The target was a NIPSNAP domain-containing protein from Bacteroidota.

Target sequence: MRMEKILLKAFHLSPVMKLPKLTSSKKERVYELRSYESASENLFRNKVHMFNEGGEIDIFTKLDFNAVFYSEVIAGSQMPNLMYMTTFENKADRDAHWAAFREDPDWKELSARPEYKNNVSRSVITFLRPAEYSDF

Starting minibinder: GDPRARERPFADPDLELGDDVRPVFLFLSANSAPEIIRLARESYRGVRTVEDIEALRERLDAKARELGVEPDDELRDLFRRRR

A model of the two together, with the target as the first chain:
Amino acid sequence: MRMEKILLKAFHLSPVMKLPKLTSSKKERVYELRSYESASENLFRNKVHMFNEGGEIDIFTKLDFNAVFYSEVIAGSQMPNLMYMTTFENKADRDAHWAAFREDPDWKELSARPEYKNNVSRSVITFLRPAEYSDF
Amino acid sequence: GDPRARERPFADPDLELGDDVRPVFLFLSANSAPEIIRLARESYRGVRTVEDIEALRERLDAKARELGVEPDDELRDLFRRRR
């Protein structure tokens, strides 16, 4: 068996993992793991800053995305990249949350700042559903 | 919406991965001491089995005790699967 090995270090403004506060059964839940790659280390640092000091994490929190973690990948095959996981009661809840995010005035302001332009070169989205025996 | 989003279907995460690749997601809190981070980075390539993950955790905990720093209570494989 071969392992794909990824080492994550949490962002400083979300320094520890949090359990999602969901009420639906694990079978209904949708967890969304996102990986954002950057074309250079400078652009990567810029995107990490956008999440932290720029306030992107605060927007996800305000909108109740129930994030489990936000982290840099500090060892792995797709570096430089960050990864984060948000959680939802079901598919419709996930879609409603992203619709609200796209229209959020704070997001519109943040994403319009010229200093944060074009800092992501590739996005990979993985949908997950927790196993009954999983920690979350 | 999110113009950078791309959907890539993966196997349902509650399935045991029986393929040639098993992702291992080792998570360190932002509070990990730099020496612990360096040891993790130096050691992760040697991880071949899920038992190796537990051995790495034990080594990092032992190093933290040696240095007099708190162990990283968040160190874990994020996606525990049946072994």

Every structure and every effect on binding described here was computed by a structure prediction model, not measured.

The first mutant carried D12->L, in a binder loop where the aspartate only grazed target R129. Predicted binding was unchanged. The leucine found no steady partner, and the binder's R6 and E7 lost contacts with the target, which suggested that this part of the loop contributed little. The starting design remained the baseline.

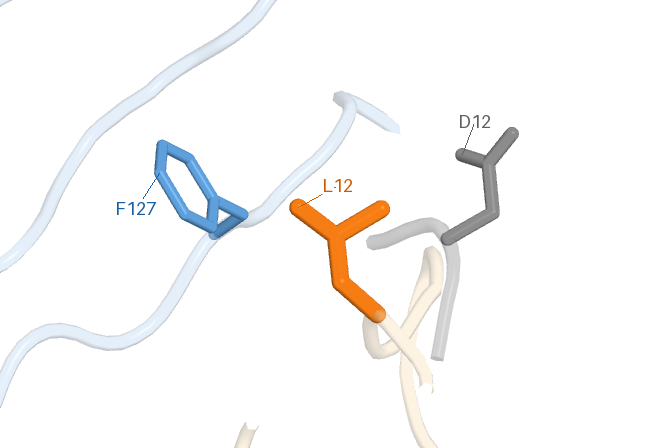
D12->L near target F127, with the old side chain in gray, the new one in orange and target residues in blue. Dashes in these pictures mark polar contacts in a single prediction; the text goes by what most predictions agree on, which may be fewer bonds.

The next mutant combined R22->E, L26->V and A30->M. In the binder's first strand, R22 lay against target M1 and formed backbone hydrogen bonds with R2 and E4, while L26 did so with I6 and L8. Just beyond the strand, A30 rested on target A10 and P15. The swaps were predicted to impair binding and were dropped. The model could not place the binder reliably, so no single cause emerged, although a glutamate near target E4 or a long side chain at position 30 could have disturbed the strand pairing.

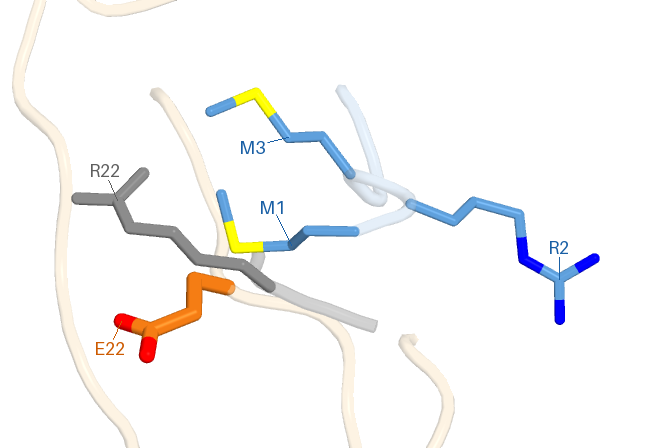
R22->E superposed on the baseline pose, beside target M1, R2 and M3.

E74->M altered a residue of the binder's second strand that brushed target M17. By the model, binding was no more or less likely, and the baseline stood. The methionine made no lasting contact, so its hydrophobic side chain apparently went unused.

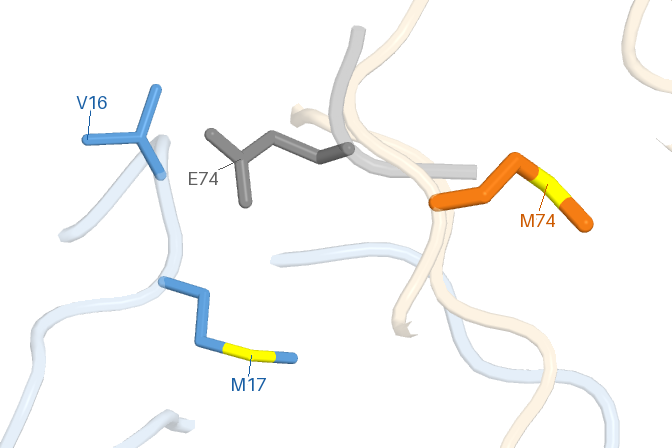
E74->M beside target V16 and M17.

D2->P, E7->L and N31->Q all fell in binder loops. D2 had no regular partner, E7 lay on target F127, and N31 skimmed P15 and V16. Predicted binding stayed about level, and the swaps were not kept. In a shifted pose, the new leucine reached target Y31, M85, L128 and P130, while binder R6 lost its backbone bond to I125. The loop seemed to have traded one set of contacts for another.

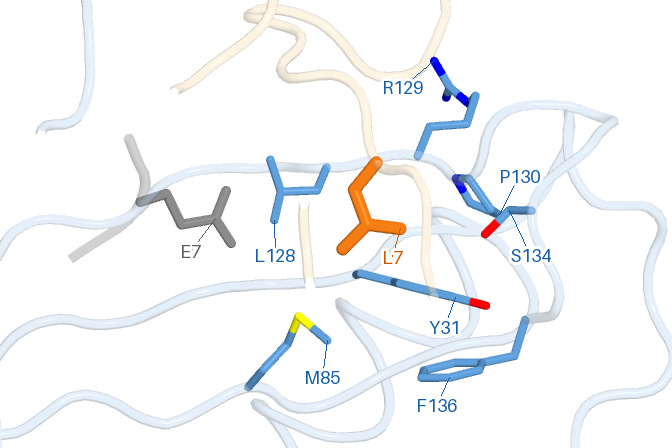
E7->L among target Y31, M85, L128 and P130.

Another mutant joined D14->A, R22->S and F79->L. Binder D14 was at the fringe of target A131 and Y133, R22 paired with the target's first strand, and F79, in the binder's second strand, covered M85 and L128. The modelled interface neither improved nor deteriorated, leaving the baseline in place. Serine kept the backbone bonds to target R2 and E4, and leucine still touched L128. Position 22 probably mattered more for its backbone than for its arginine.

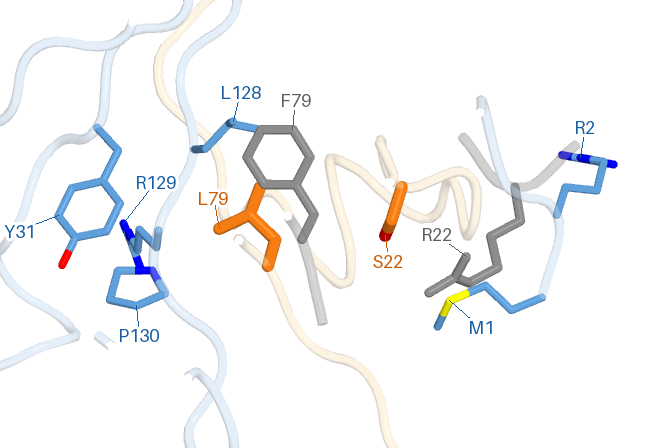
R22->S and F79->L with target M1, R2, L128 and R129.

R4->K replaced a binder loop arginine that leaned on target V120. Predicted binding was again unchanged, and the swap was set aside. The lysine preserved the charge but only glanced off target S121, implying that the V120 contact was dispensable.

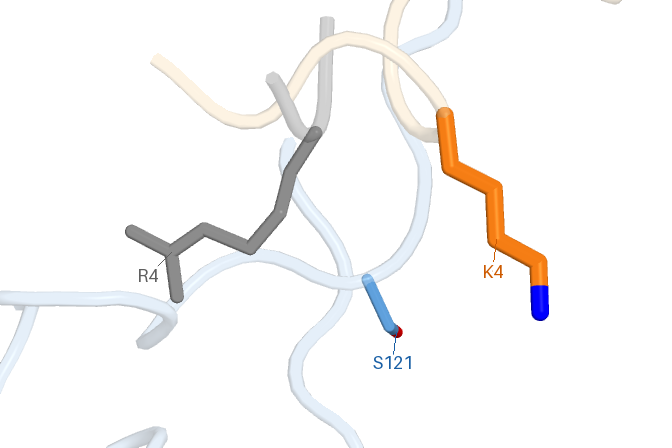
R4->K beside target S121.

F10->R, A40->M and I53->N came next. The binder's loop residue F10 had no stable contact, A40 in its first helix sat against target L7, and I53 in its second helix just reached M3. This mutant was far less likely to bind, by the model, and was discarded. No dependable pose was found. Crowding at target L7 or a polar residue weakening the binder's helical packing were possible explanations.

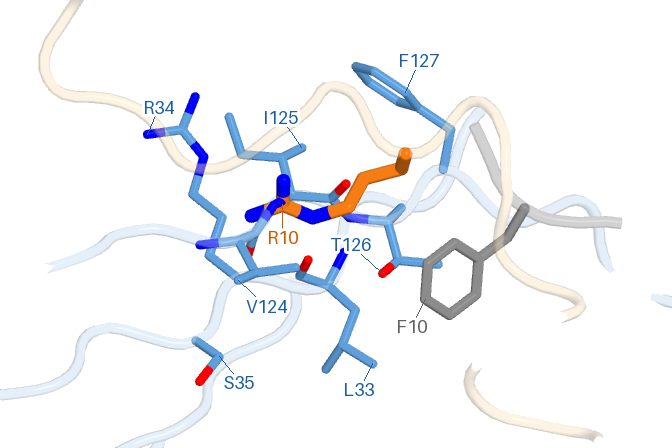
F10->R superposed on the baseline pose, near target R34, I125 and F127.

P23->V changed a proline in the binder's first strand that scarcely met target E4. The swap was predicted to improve binding, and this mutant became the baseline. Valine itself made only light contact with target E4, I6 and L128, but binder F25 now reached F69 and M85, and binder L78 reached F136. Proline lacks a backbone NH and fits poorly in a sheet, whereas valine favors one, so a better-formed strand probably seated the other side chains.

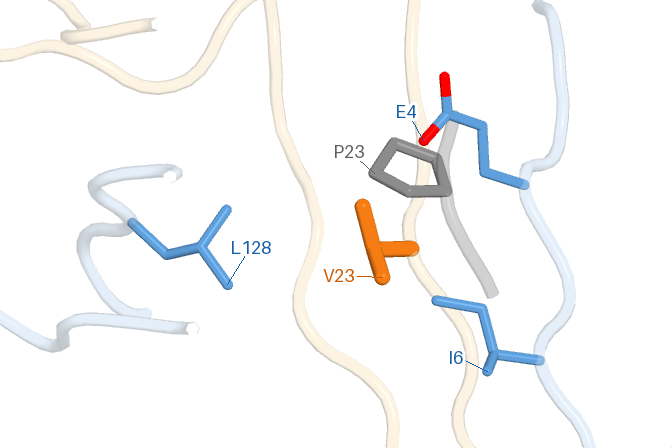
P23->V beside target E4, I6 and L128.

The following mutant carried F25->L, I37->W and F79->V. From the first strand, binder F25 contacted target I6, L8, L33, F69 and M85. I37, in the first helix, lay on target K9, and F79 now touched M1 and A131. Predicted binding was reduced, so the baseline was retained. Leucine gave up target M85, valine lost steady contact, and tryptophan reached I74 as binder R41 stopped packing there. Displacement of R41 or the loss at position 79 may have been responsible.

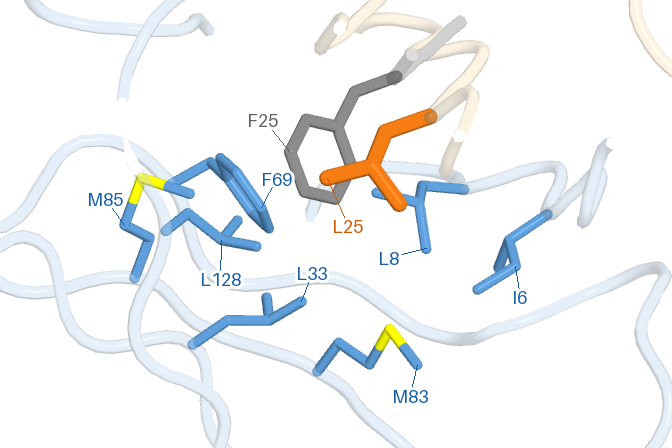
F25->L among target I6, L8, L33, F69 and M85.

V23->K was tested with A40->I and T49->M. Binder V23 lightly touched target E4, I6 and L128, A40 faced L7, and the loop residue T49 grazed M3. The modelled interface deteriorated, and the mutant was abandoned. Lysine formed a salt bridge with target E4 and isoleucine stayed on L7, but the pose moved and binder F25 lost F69 and M85. The new charge pair apparently could not make up for poorer hydrophobic packing.

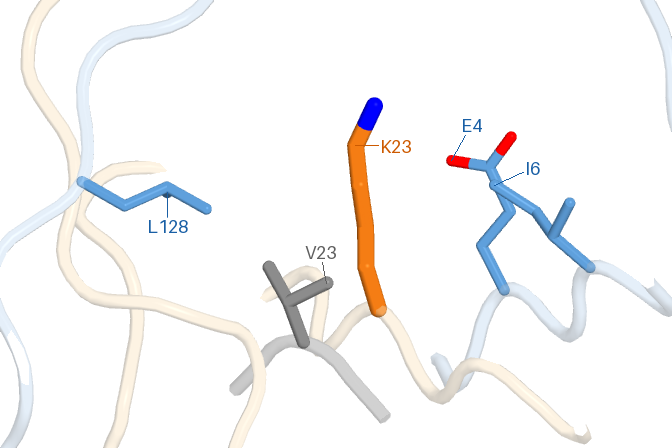
V23->K beside target E4, I6 and L128.

F10->R then appeared alongside L15->E and F25->I. In the binder's loop, F10 now skimmed target F127 and L128, and L15 rested on F127; F25 occupied its hydrophobic patch. Predicted binding was improved, and all three swaps entered the baseline. Isoleucine touched only target L8 and F69, glutamate had no steady partner, and arginine came near the like-charged R94. In the shifted pose, however, binder L78 and R80 made backbone bonds to target A131 and R129, and binder R81 formed a salt bridge with E4. The gain plausibly came from this docking of the second strand, though no one swap could be credited.

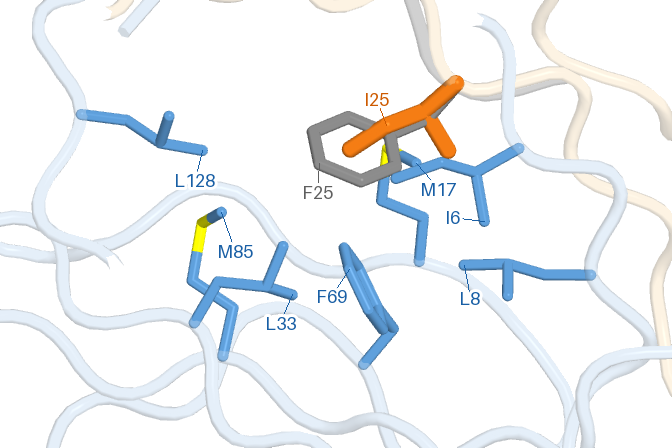
F25->I among target I6, L8, F69 and M85.

A11->K, F27->Y and L78->K were introduced together. Binder A11, in the loop, hardly touched target F127. F27, in the first strand, nestled among target A10, V16, M17 and F69, while L78 bonded to the backbone of A131 and lay on F136. The swaps were predicted to impair binding severely and were rejected. The model settled on no trustworthy pose. Putting a hydroxyl and a charge against nonpolar surfaces was a likely cost.

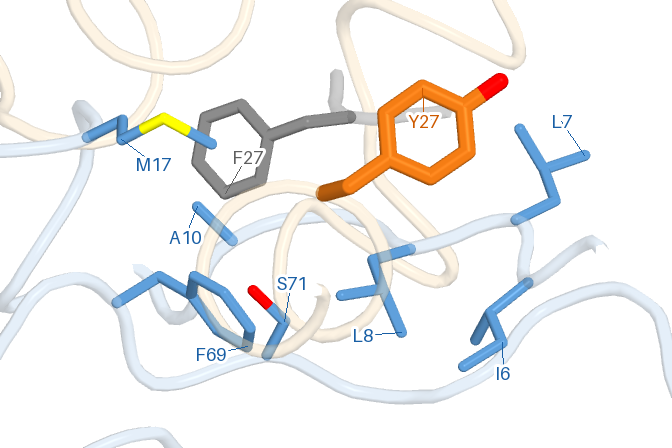
F27->Y superposed on the baseline pose, near target A10, M17 and F69.

The next combination was F27->Q, A40->P and R83->Y. Binder F27 filled the same pocket, A40 adjoined target L7, and the terminal R83 had no fixed partner. Predicted binding fell sharply, and the baseline stood. With the pose again uncertain, the cause could only be inferred: glutamine was a polar substitute for a packed ring, and proline could have broken the binder's helix.

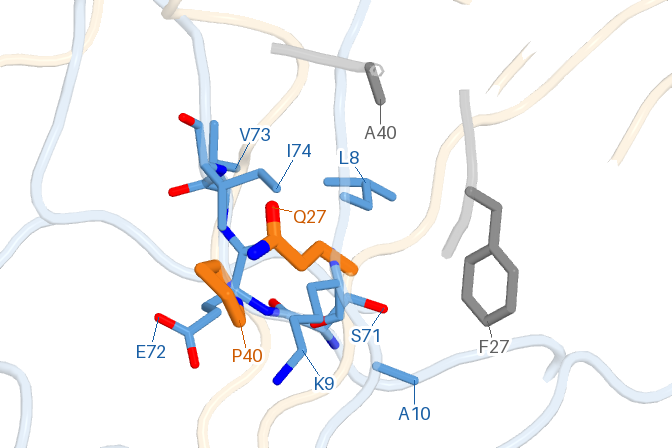
F27->Q and A40->P superposed on the baseline pose, near target L8, A10 and I74.

One mutant paired the reversal R10->F with L28->V and R81->K. Binder R10 lay near target R94. L28, in the first strand, covered target L7 and bonded to the backbone of L8 and A10, and R81, in the tail, engaged E4 and T126. The model judged binding less likely, and the swaps were not adopted. Phenylalanine found target I125, but valine exchanged L7 for K9 despite keeping its backbone bonds, and lysine lost the salt bridge. Either loss might have explained the result.

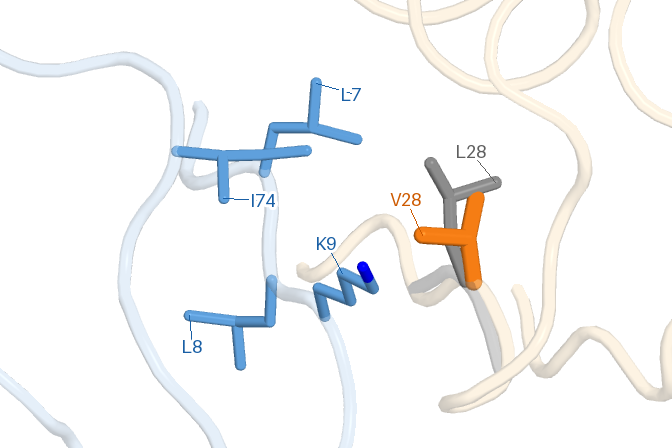
L28->V beside target L7, L8, K9 and I74.

V24->D, A30->F and V47->H followed. Binder V24 lay on target M3 and paired with E4 and I6, A30 fitted against K9, A10 and P15, and the loop residue V47 hydrogen-bonded through its backbone to K5. The modelled interface deteriorated greatly, so the baseline was kept. Aspartate retained the pairing but set a charge against target M3, phenylalanine moved out toward F11 and H12, and histidine lost K5. The second strand's bonds to target R129 and A131 also vanished, suggesting that the disturbance spread across the interface.

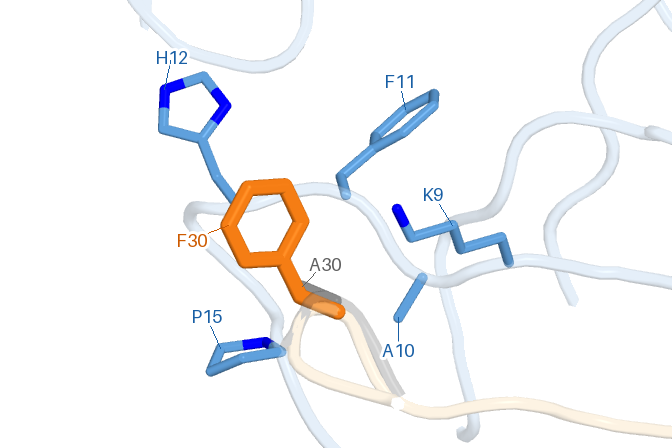
A30->F beside target A10, F11, H12 and P15.

E16->N, V21->D and S29->D lay in binder loops. E16 had no consistent contact, V21 touched target E4, and S29 brushed K9, A10 and P15. This mutant was more likely to bind, by the model, and took over as the baseline. The pose shifted, with binder D29 against target V16, D21 barely reaching R2 and N16 still free. These modest changes did not explain the gain.

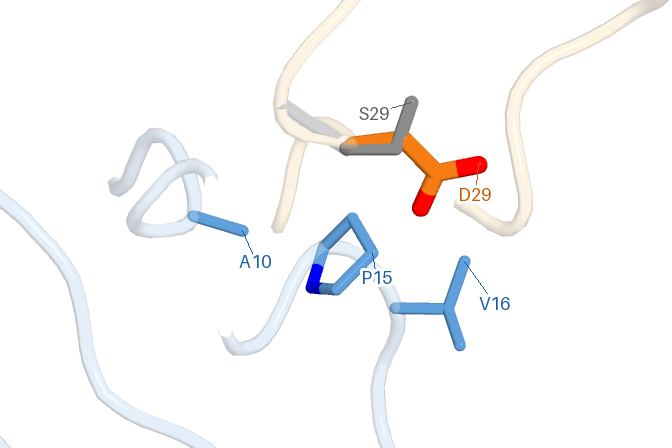
S29->D beside target A10, P15 and V16.

D12->M and L17->I were combined with Y44->L. Neither binder loop residue held on to the target, while Y44, in the first helix, lay on target K5 and A75. The modelled interface improved, giving a new baseline. Methionine remained free, isoleucine reached target R129, and leucine packed on K5 and L7 while its backbone bonded to K5. As the pose adjusted, binder D77 paired with target A131, and L78 lay on P130 and F136. Closer packing of both helix and second strand may have helped, but the swaps were not tested separately.

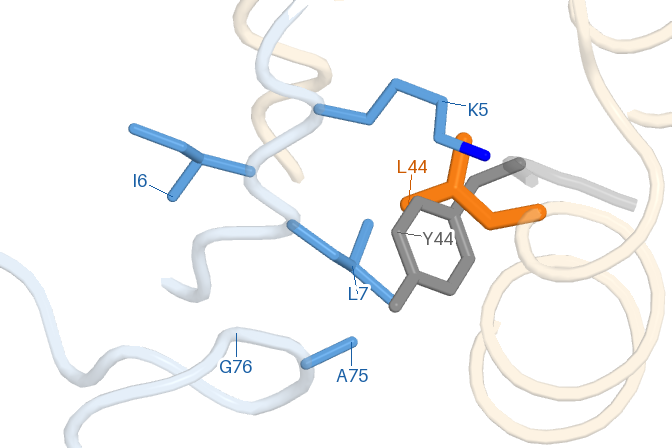
Y44->L beside target K5, L7 and A75.

That mutant was the best overall, with a confidently modelled interface and predicted binding far better than at the start. It retained F10->R, D12->M, L15->E, E16->N, L17->I, V21->D, P23->V, F25->I, S29->D and Y44->L.

Final minibinder: GDPRARERPRAMPDENIGDDDRVVILFLDANSAPEIIRLARESLRGVRTVEDIEALRERLDAKARELGVEPDDELRDLFRRRR

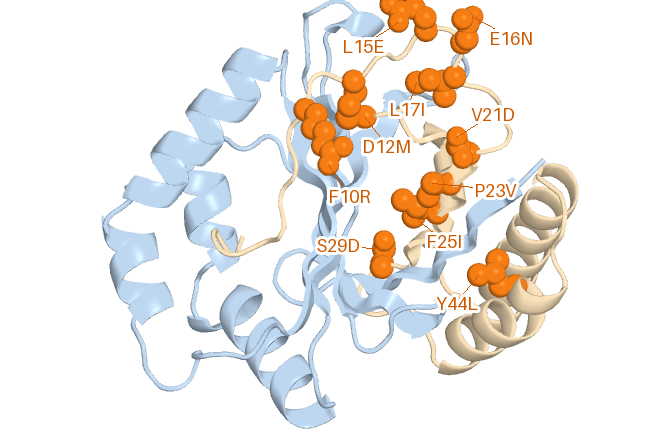
The final complex, with the target in pale blue, the binder in pale orange and side chains that differ from the start as orange spheres.

The predictions favored a binder that paired with the target's backbone in two places: binder residues 22 to 28 along target R2 to A10, and residues 77 to 81 along F127 to A131. The first strand did best with valine at 23 and with nonpolar side chains elsewhere: V24 on target M3, I25 on L8 and F69, L26 and L28 on L7, and F27 among A10, V16, M17 and F69. Small alanines at binder positions 30 and 40 suited target P15 and L7, with binder L44 adding cover over L7. In the second strand, the final model placed L78 against target L128, P130 and F136, flanked by salt bridges from binder R76 and R80 to target D135 and E4.

The model disfavored proline in the pairing strand, and mutants with larger side chains at binder positions 30 or 40, or more polar ones at 24, 27 or 78, all fared worse. Only P23->V was isolated as a predicted gain, so the other preferences remained inferences from combined swaps. Adding hydrophobic side chains at loosely held positions such as 12 or 74 brought no predicted benefit on its own.